A helical surface that mixes aromatic and acidic side chains poses a double problem for a binder, which must cover the nonpolar rings while leaving nearby carboxylates with water or polar partners. The target here, a DnaD domain-containing protein from Bacillus, presents such a surface to a nanobody. All structures and binding effects described are computational estimates, and only experiments could confirm them.

Target sequence: MEKLEEYICTLSSKGFKLGEEAIGFIYFGKEMTSAPDWIANIAIECTLKAQRRFDGGFYVSLLETLMNNKVSSRKEAYYLMKEYGIQVS

Starting nanobody: DVQLVESGGGLVQPGGSLRLSCAASGFTSSIDVMGWFRQAPGKEREFIGSIEVGNGKTSYAVSEKGRFTISRDNSKNTLYLQMNSLRPEDTAVYYCAAGLRGGLHTREGYWGQGTLVTVSS

Co-folded model of the target and the binder:
Amino acid sequence: MEKLEEYICTLSSKGFKLGEEAIGFIYFGKEMTSAPDWIANIAIECTLKAQRRFDGGFYVSLLETLMNNKVSSRKEAYYLMKEYGIQVS
Amino acid sequence: DVQLVESGGGLVQPGGSLRLSCAASGFTSSIDVMGWFRQAPGKEREFIGSIEVGNGKTSYAVSEKGRFTISRDNSKNTLYLQMNSLRPEDTAVYYCAAGLRGGLHTREGYWGQGTLVTVSS
Repeated sequence: MEKLEEYICTLSSKGFKLGEEAIGFIYFGKEMTSAPDWIANIAIECTLKAQRRFDGGFYVSLLETLMNNKVSSRKEAYYLMKEYGIQVS
Repeated sequence: DVQLVESGGGLVQPGGSLRLSCAASGFTSSIDVMGWFRQAPGKEREFIGSIEVGNGKTSYAVSEKGRFTISRDNSKNTLYLQMNSLRPEDTAVYYCAAGLRGGLHTREGYWGQGTLVTVSS
């Protein structure tokens, strides 16, 4: 799975340049929820798709949802996000 | 040396208000984000909200409905949580959290020890 650092770089290369404040918040949320990188990456992706911008509160709420439901795969994570009304491609 | 100390918890009646404080000390690098979490008995810890230190922008959990307000005193490195219209389900240990600024690849997260809020008639 892609590391969080690599995913942030990937977003930048696709035109989603996150400011230093957003990056700091991303790591804060990951650390405070004990989320692995792959879950953090999904939470970031879904936040950007749902909000069209980085929203820290939305991001952390998604992290908590994914962790509390103990998702074990990307497929499960996207299914859960879809059930919460998050449009995924 | 790095410390987050919460205070202001206690017993309050339903409908009451309470203001929690979190004093930050011992940090050798800039704090990026400070926030509040809580954990009710038998439940998972949940995010309440946070403030970005550099720009003052607040963010709240999706479930937050406006009863709680986060603010910070820049001169004192003190984070506040104003809680209004308290209900029994708000009974929890409330935790302060901070994320320290580093380079792009270096971040550290810290927790306070928590302060107990009990809402009971």

Residues are numbered sequentially along each chain, without an antibody numbering scheme. Each mutant is compared with the baseline, the best design up to that point.

The first substitution, S50Y, replaces a CDR2 serine that rests against the target's Phe25. The mutant comes out far behind in the prediction. No reliable binding arrangement emerges, possibly because a tyrosine ring cannot fit the space that serine occupies.

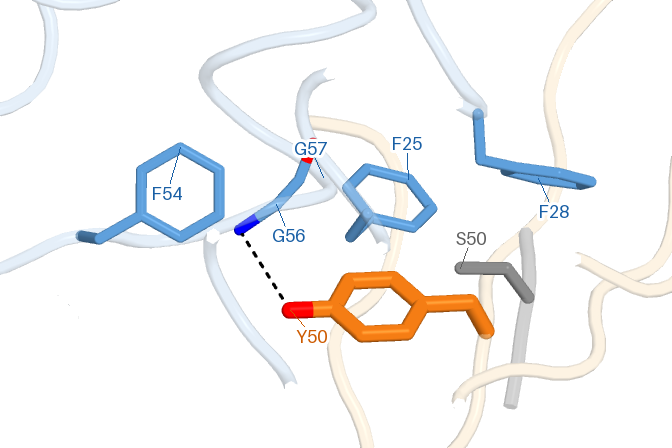
S50Y is shown with the old side chain in gray, the new one in orange, and target residues Phe25, Phe28, Phe54, Gly56 and Gly57 in blue. Here and below, any dashes link polar atoms that lie close in one sampled model; the text follows the consensus of the predictions, so the two can differ.

In CDR1, G35K puts lysine in place of a glycine that grazes the target's Phe28. The modelled interface deteriorates sharply, and the nanobody's position becomes uncertain. A long, charged side chain is probably hard to accommodate beside this ring.

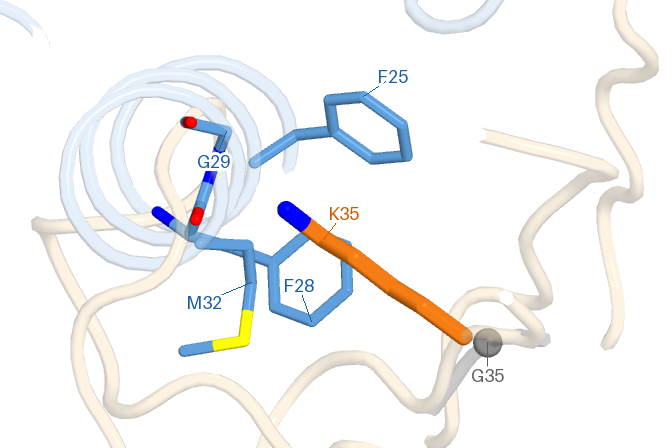
G35K is overlaid on the baseline pose, with target Phe25, Phe28, Gly29 and Met32.

Arg101 in CDR3 forms a salt bridge with the target's Glu20, and R101H exchanges it for histidine. The prediction places this mutant far behind, with no well-defined complex. Histidine is shorter and mostly uncharged at neutral pH, so it presumably cannot maintain the ion pair.

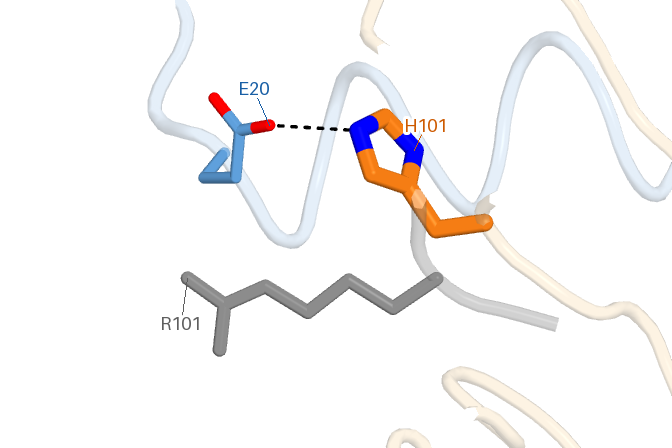
R101H is shown with target Glu20.

G35D introduces aspartate at the glycine bordering the target's Phe28. The modelled interface deteriorates severely, again without a dependable pose. Since both charges fare poorly, the likely difficulty is a lack of room or the cost of burying any charge here.

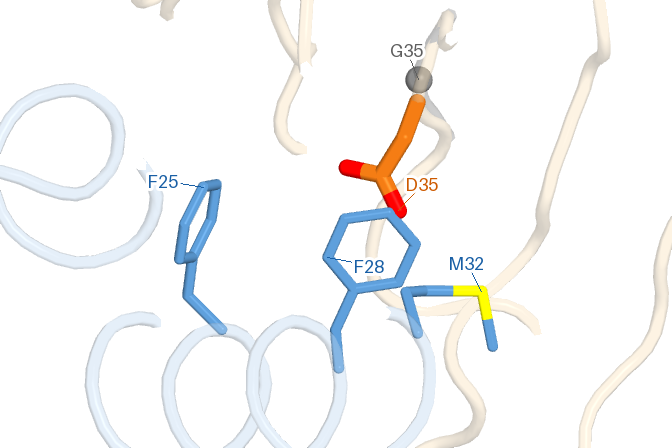
G35D is overlaid on the baseline pose, with target Phe25, Phe28 and Met32.

V33L lengthens a CDR1 valine that lies against the target's Phe25 and Phe28. This mutant comes out far behind in the prediction and cannot be placed reliably. Both side chains are hydrophobic, which suggests that valine's compact, branched shape is what suits these rings.

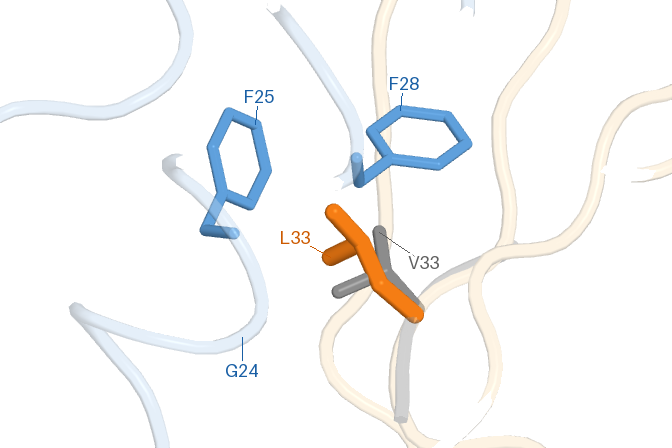
V33L is overlaid on the baseline pose, with target Gly24, Phe25 and Phe28.

Ala98 in CDR3 makes only glancing contact with the target's Phe28, and A98W gives it an indole ring. A large deterioration of the modelled interface follows. The binding mode is unresolved, but tryptophan may crowd the target or distort the base of the loop.

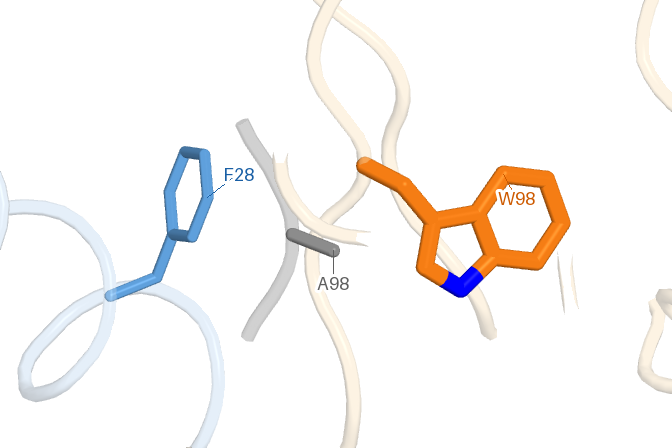
A98W is shown with target Phe28.

N55S shortens a CDR2 asparagine that just reaches the target's Glu21. The mutant comes out ahead in the prediction and becomes the baseline. Ser55 forms hydrogen bonds with Glu21, including through backbone, and the binder's Glu52 now lies against that same glutamate despite their like charges. The small hydroxyl side chain probably allows a closer approach with better hydrogen-bond geometry.

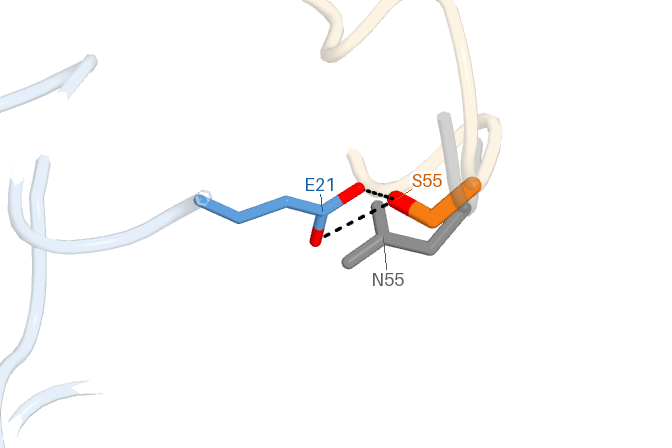
N55S is shown with target Glu21.

With Ser55 in place, R101N substitutes asparagine for the arginine paired with the target's Glu20. The modelled interface deteriorates greatly. Asn101 has no persistent contact with the target, and together with the histidine result this points to a need for arginine's reach, its positive charge, or both.

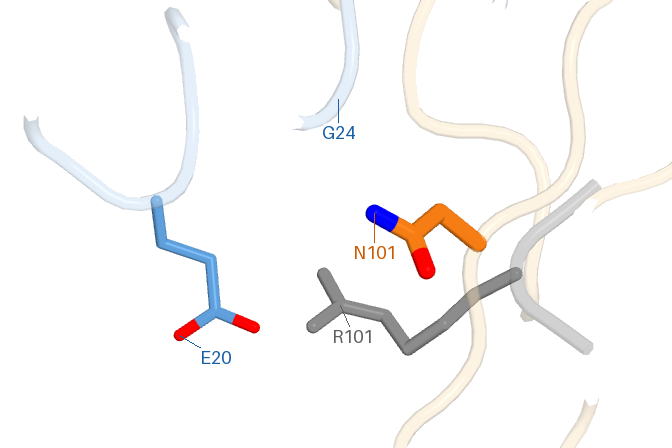
R101N is shown with target Glu20 and Gly24.

His105 in CDR3 leans on the target's Glu5, and H105F makes its ring nonpolar. In the prediction the mutant falls far behind, and its orientation is uncertain. Phenylalanine cannot donate a side-chain hydrogen bond, which may make it a poor neighbour for a carboxylate.

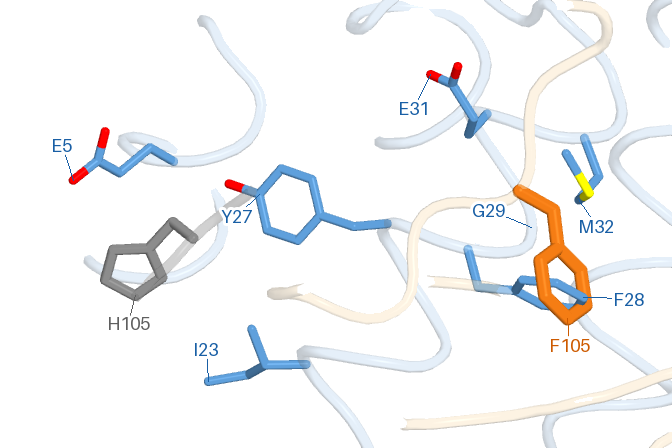
H105F is overlaid on the baseline pose, with target residues including Glu5, Ile23, Tyr27 and Glu31.

E52N replaces the CDR2 glutamate that touches the target's similarly charged Glu21 with a shorter, neutral amide. The modelled interface deteriorates markedly. Asn52 still touches Glu21 and the repulsion is gone, so the contacts do not explain the result. Removing the charge is evidently not sufficient.

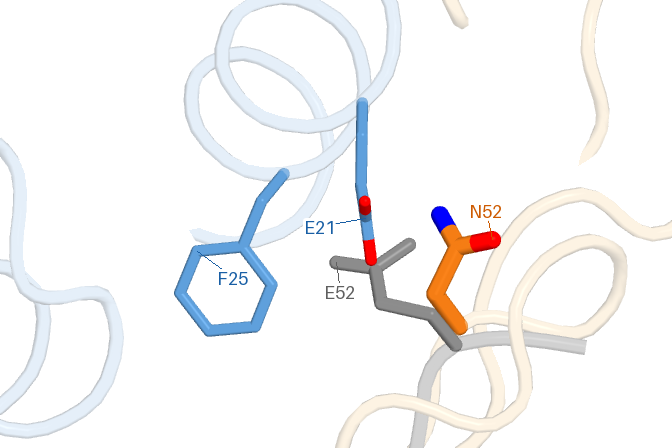
E52N is shown with target Glu21 and Phe25.

S55L exchanges the serine hydrogen-bonded to the target's Glu21 for leucine. This mutant ends up far behind in the prediction. Leu55 touches Glu21 without hydrogen bonding, and the binder's Lys57 sits near the target's Arg53, another positive charge. Trading a polar partner for hydrocarbon beside the carboxylate is the likely cost.

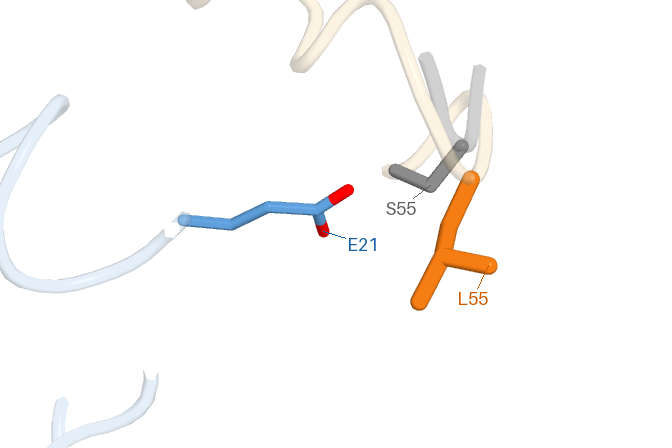
S55L is shown with target Glu21.

Ala97 in CDR3 nestles against the target's Phe28 and Met32, and A97Y turns it into tyrosine. The modelled interface deteriorates steeply, leaving no trustworthy pose. The ring probably demands much more space than these neighbours allow.

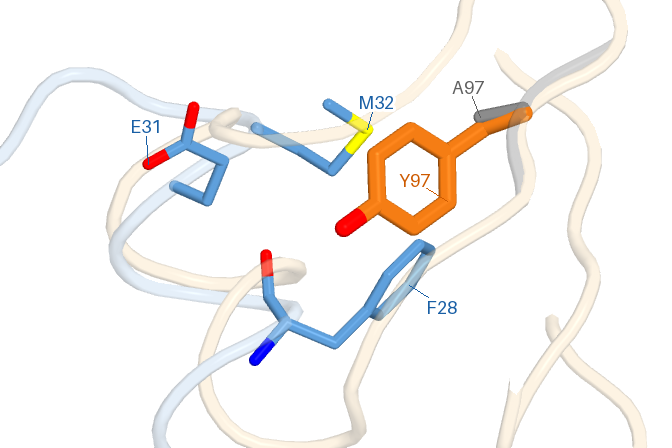
A97Y is overlaid on the baseline pose, with target Phe28, Glu31 and Met32.

A97V adds two methyl groups to the same alanine beside the target's Phe28 and Met32. It too comes out far behind in the prediction, with no settled arrangement. That even valine is poorly tolerated suggests that alanine already fills the available space.

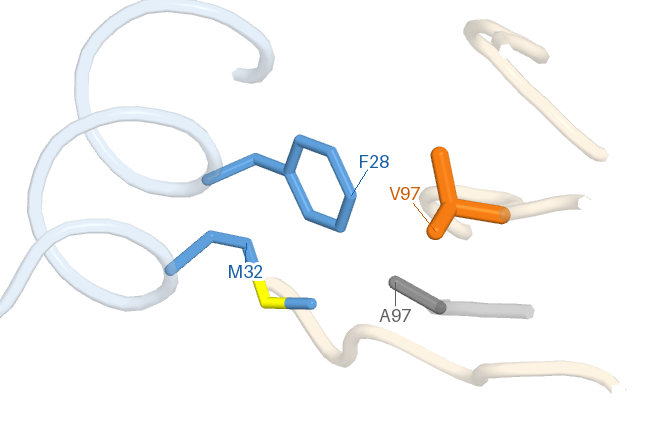
A97V is shown with target Phe28 and Met32.

E52Y places tyrosine at the binder glutamate lying against the target's Glu21. The modelled interface improves, and Tyr52 joins Ser55 in the baseline. The tyrosine contacts both Glu21 and Phe25 of the target, while the binder's Ser59 gains a hydrogen bond to the backbone of target Gly57. Because asparagine also removes the charge yet fares poorly, the benefit more plausibly depends on the ring's added packing.

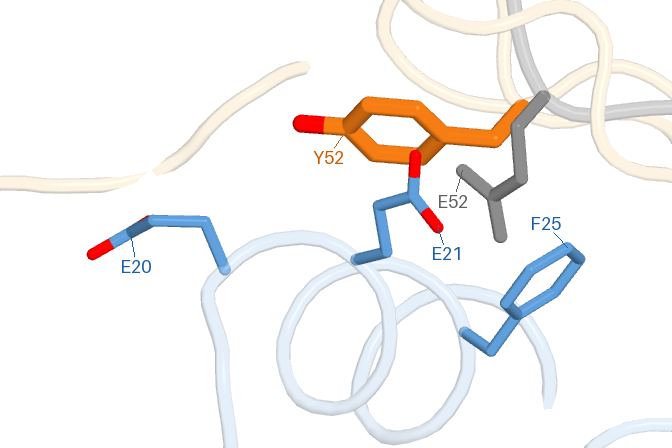
E52Y is shown with target Glu20, Glu21 and Phe25.

In CDR1, D32T replaces an aspartate that brushes the target's Gly24. The prediction puts the mutant far behind. Thr32 makes no lasting contact with the target, but losing so marginal a contact hardly explains so large an effect. Aspartate may instead help to shape the loop.

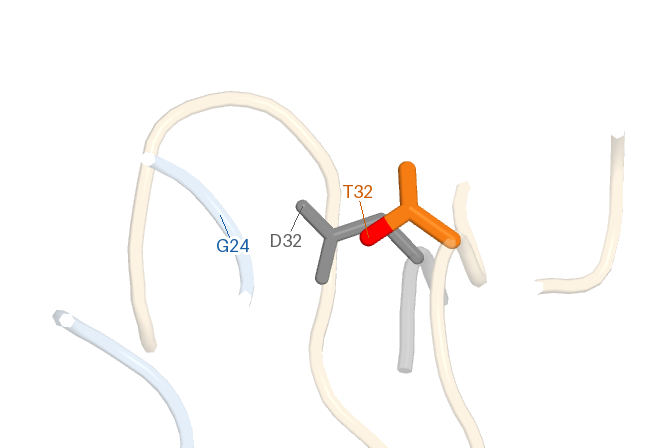
D32T is shown with target Gly24.

Arg107 in CDR3 lies against the target's Tyr27, and R107Y converts it to tyrosine. The mutant comes out ahead in the prediction, and the substitution is retained. Tyr107 keeps the Tyr27 contact and also reaches the target's Phe28 and Glu31. Elsewhere, the binder's Gly109 gains a backbone hydrogen bond with Glu31, and its Lys57 settles against target Phe25. A broad, rigid ring probably covers this aromatic stretch of helix better than a flexible arginine does.

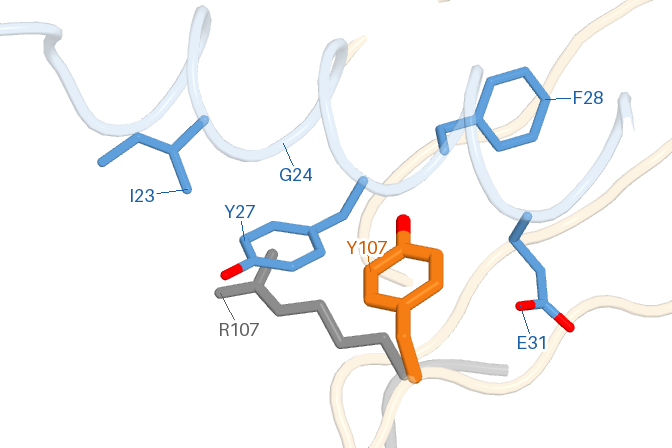
R107Y is shown with target Ile23, Gly24, Tyr27, Phe28 and Glu31.

The best design overall combines N55S, E52Y and R107Y. It comes out far ahead of the starting nanobody in the prediction, and its interface is modelled with confidence.

Final nanobody: DVQLVESGGGLVQPGGSLRLSCAASGFTSSIDVMGWFRQAPGKEREFIGSIYVGSGKTSYAVSEKGRFTISRDNSKNTLYLQMNSLRPEDTAVYYCAAGLRGGLHTYEGYWGQGTLVTVSS

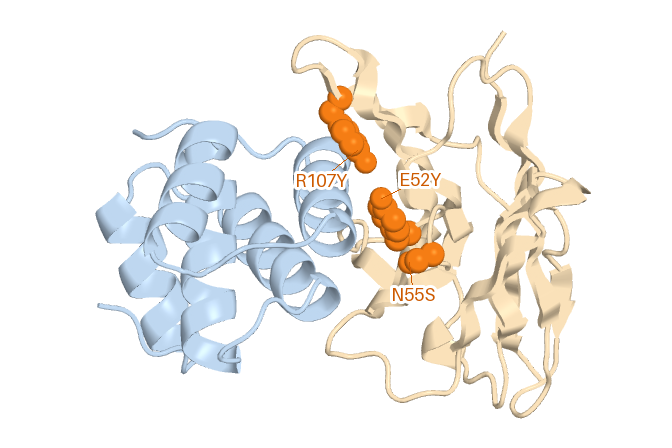
The final complex shows the target in pale blue and the nanobody in pale orange, with side chains that differ from the start as orange spheres.

The predictions favor a binder that meets the target's Phe25, Phe28 and Met32 with small residues, namely Val33, Gly35, Ser50, Ala97 and Ala98. Every enlargement tried at these positions is strongly disfavored. Added aromatic bulk suits binder positions 52 and 107, where each tyrosine spans aromatic and acidic target residues. The framework's Phe37, Phe47, Val62 and Trp111 supply further nonpolar contacts, although no mutant tests them.

Around this core, the predictions favor matched polar partners for the target's glutamates: the long, positive Arg101 near Glu20, the small hydroxyl of Ser55 at Glu21, and His105, which hydrogen-bonds to Glu5 in the final model. The Arg101 salt bridge appears in earlier models but is not among the final contacts, so its role is less certain. Asp32 is also best retained in the binder. The changes to avoid are extra bulk over the central rings, shorter replacements at positions 52 and 101, and purely nonpolar side chains at positions 55 and 105.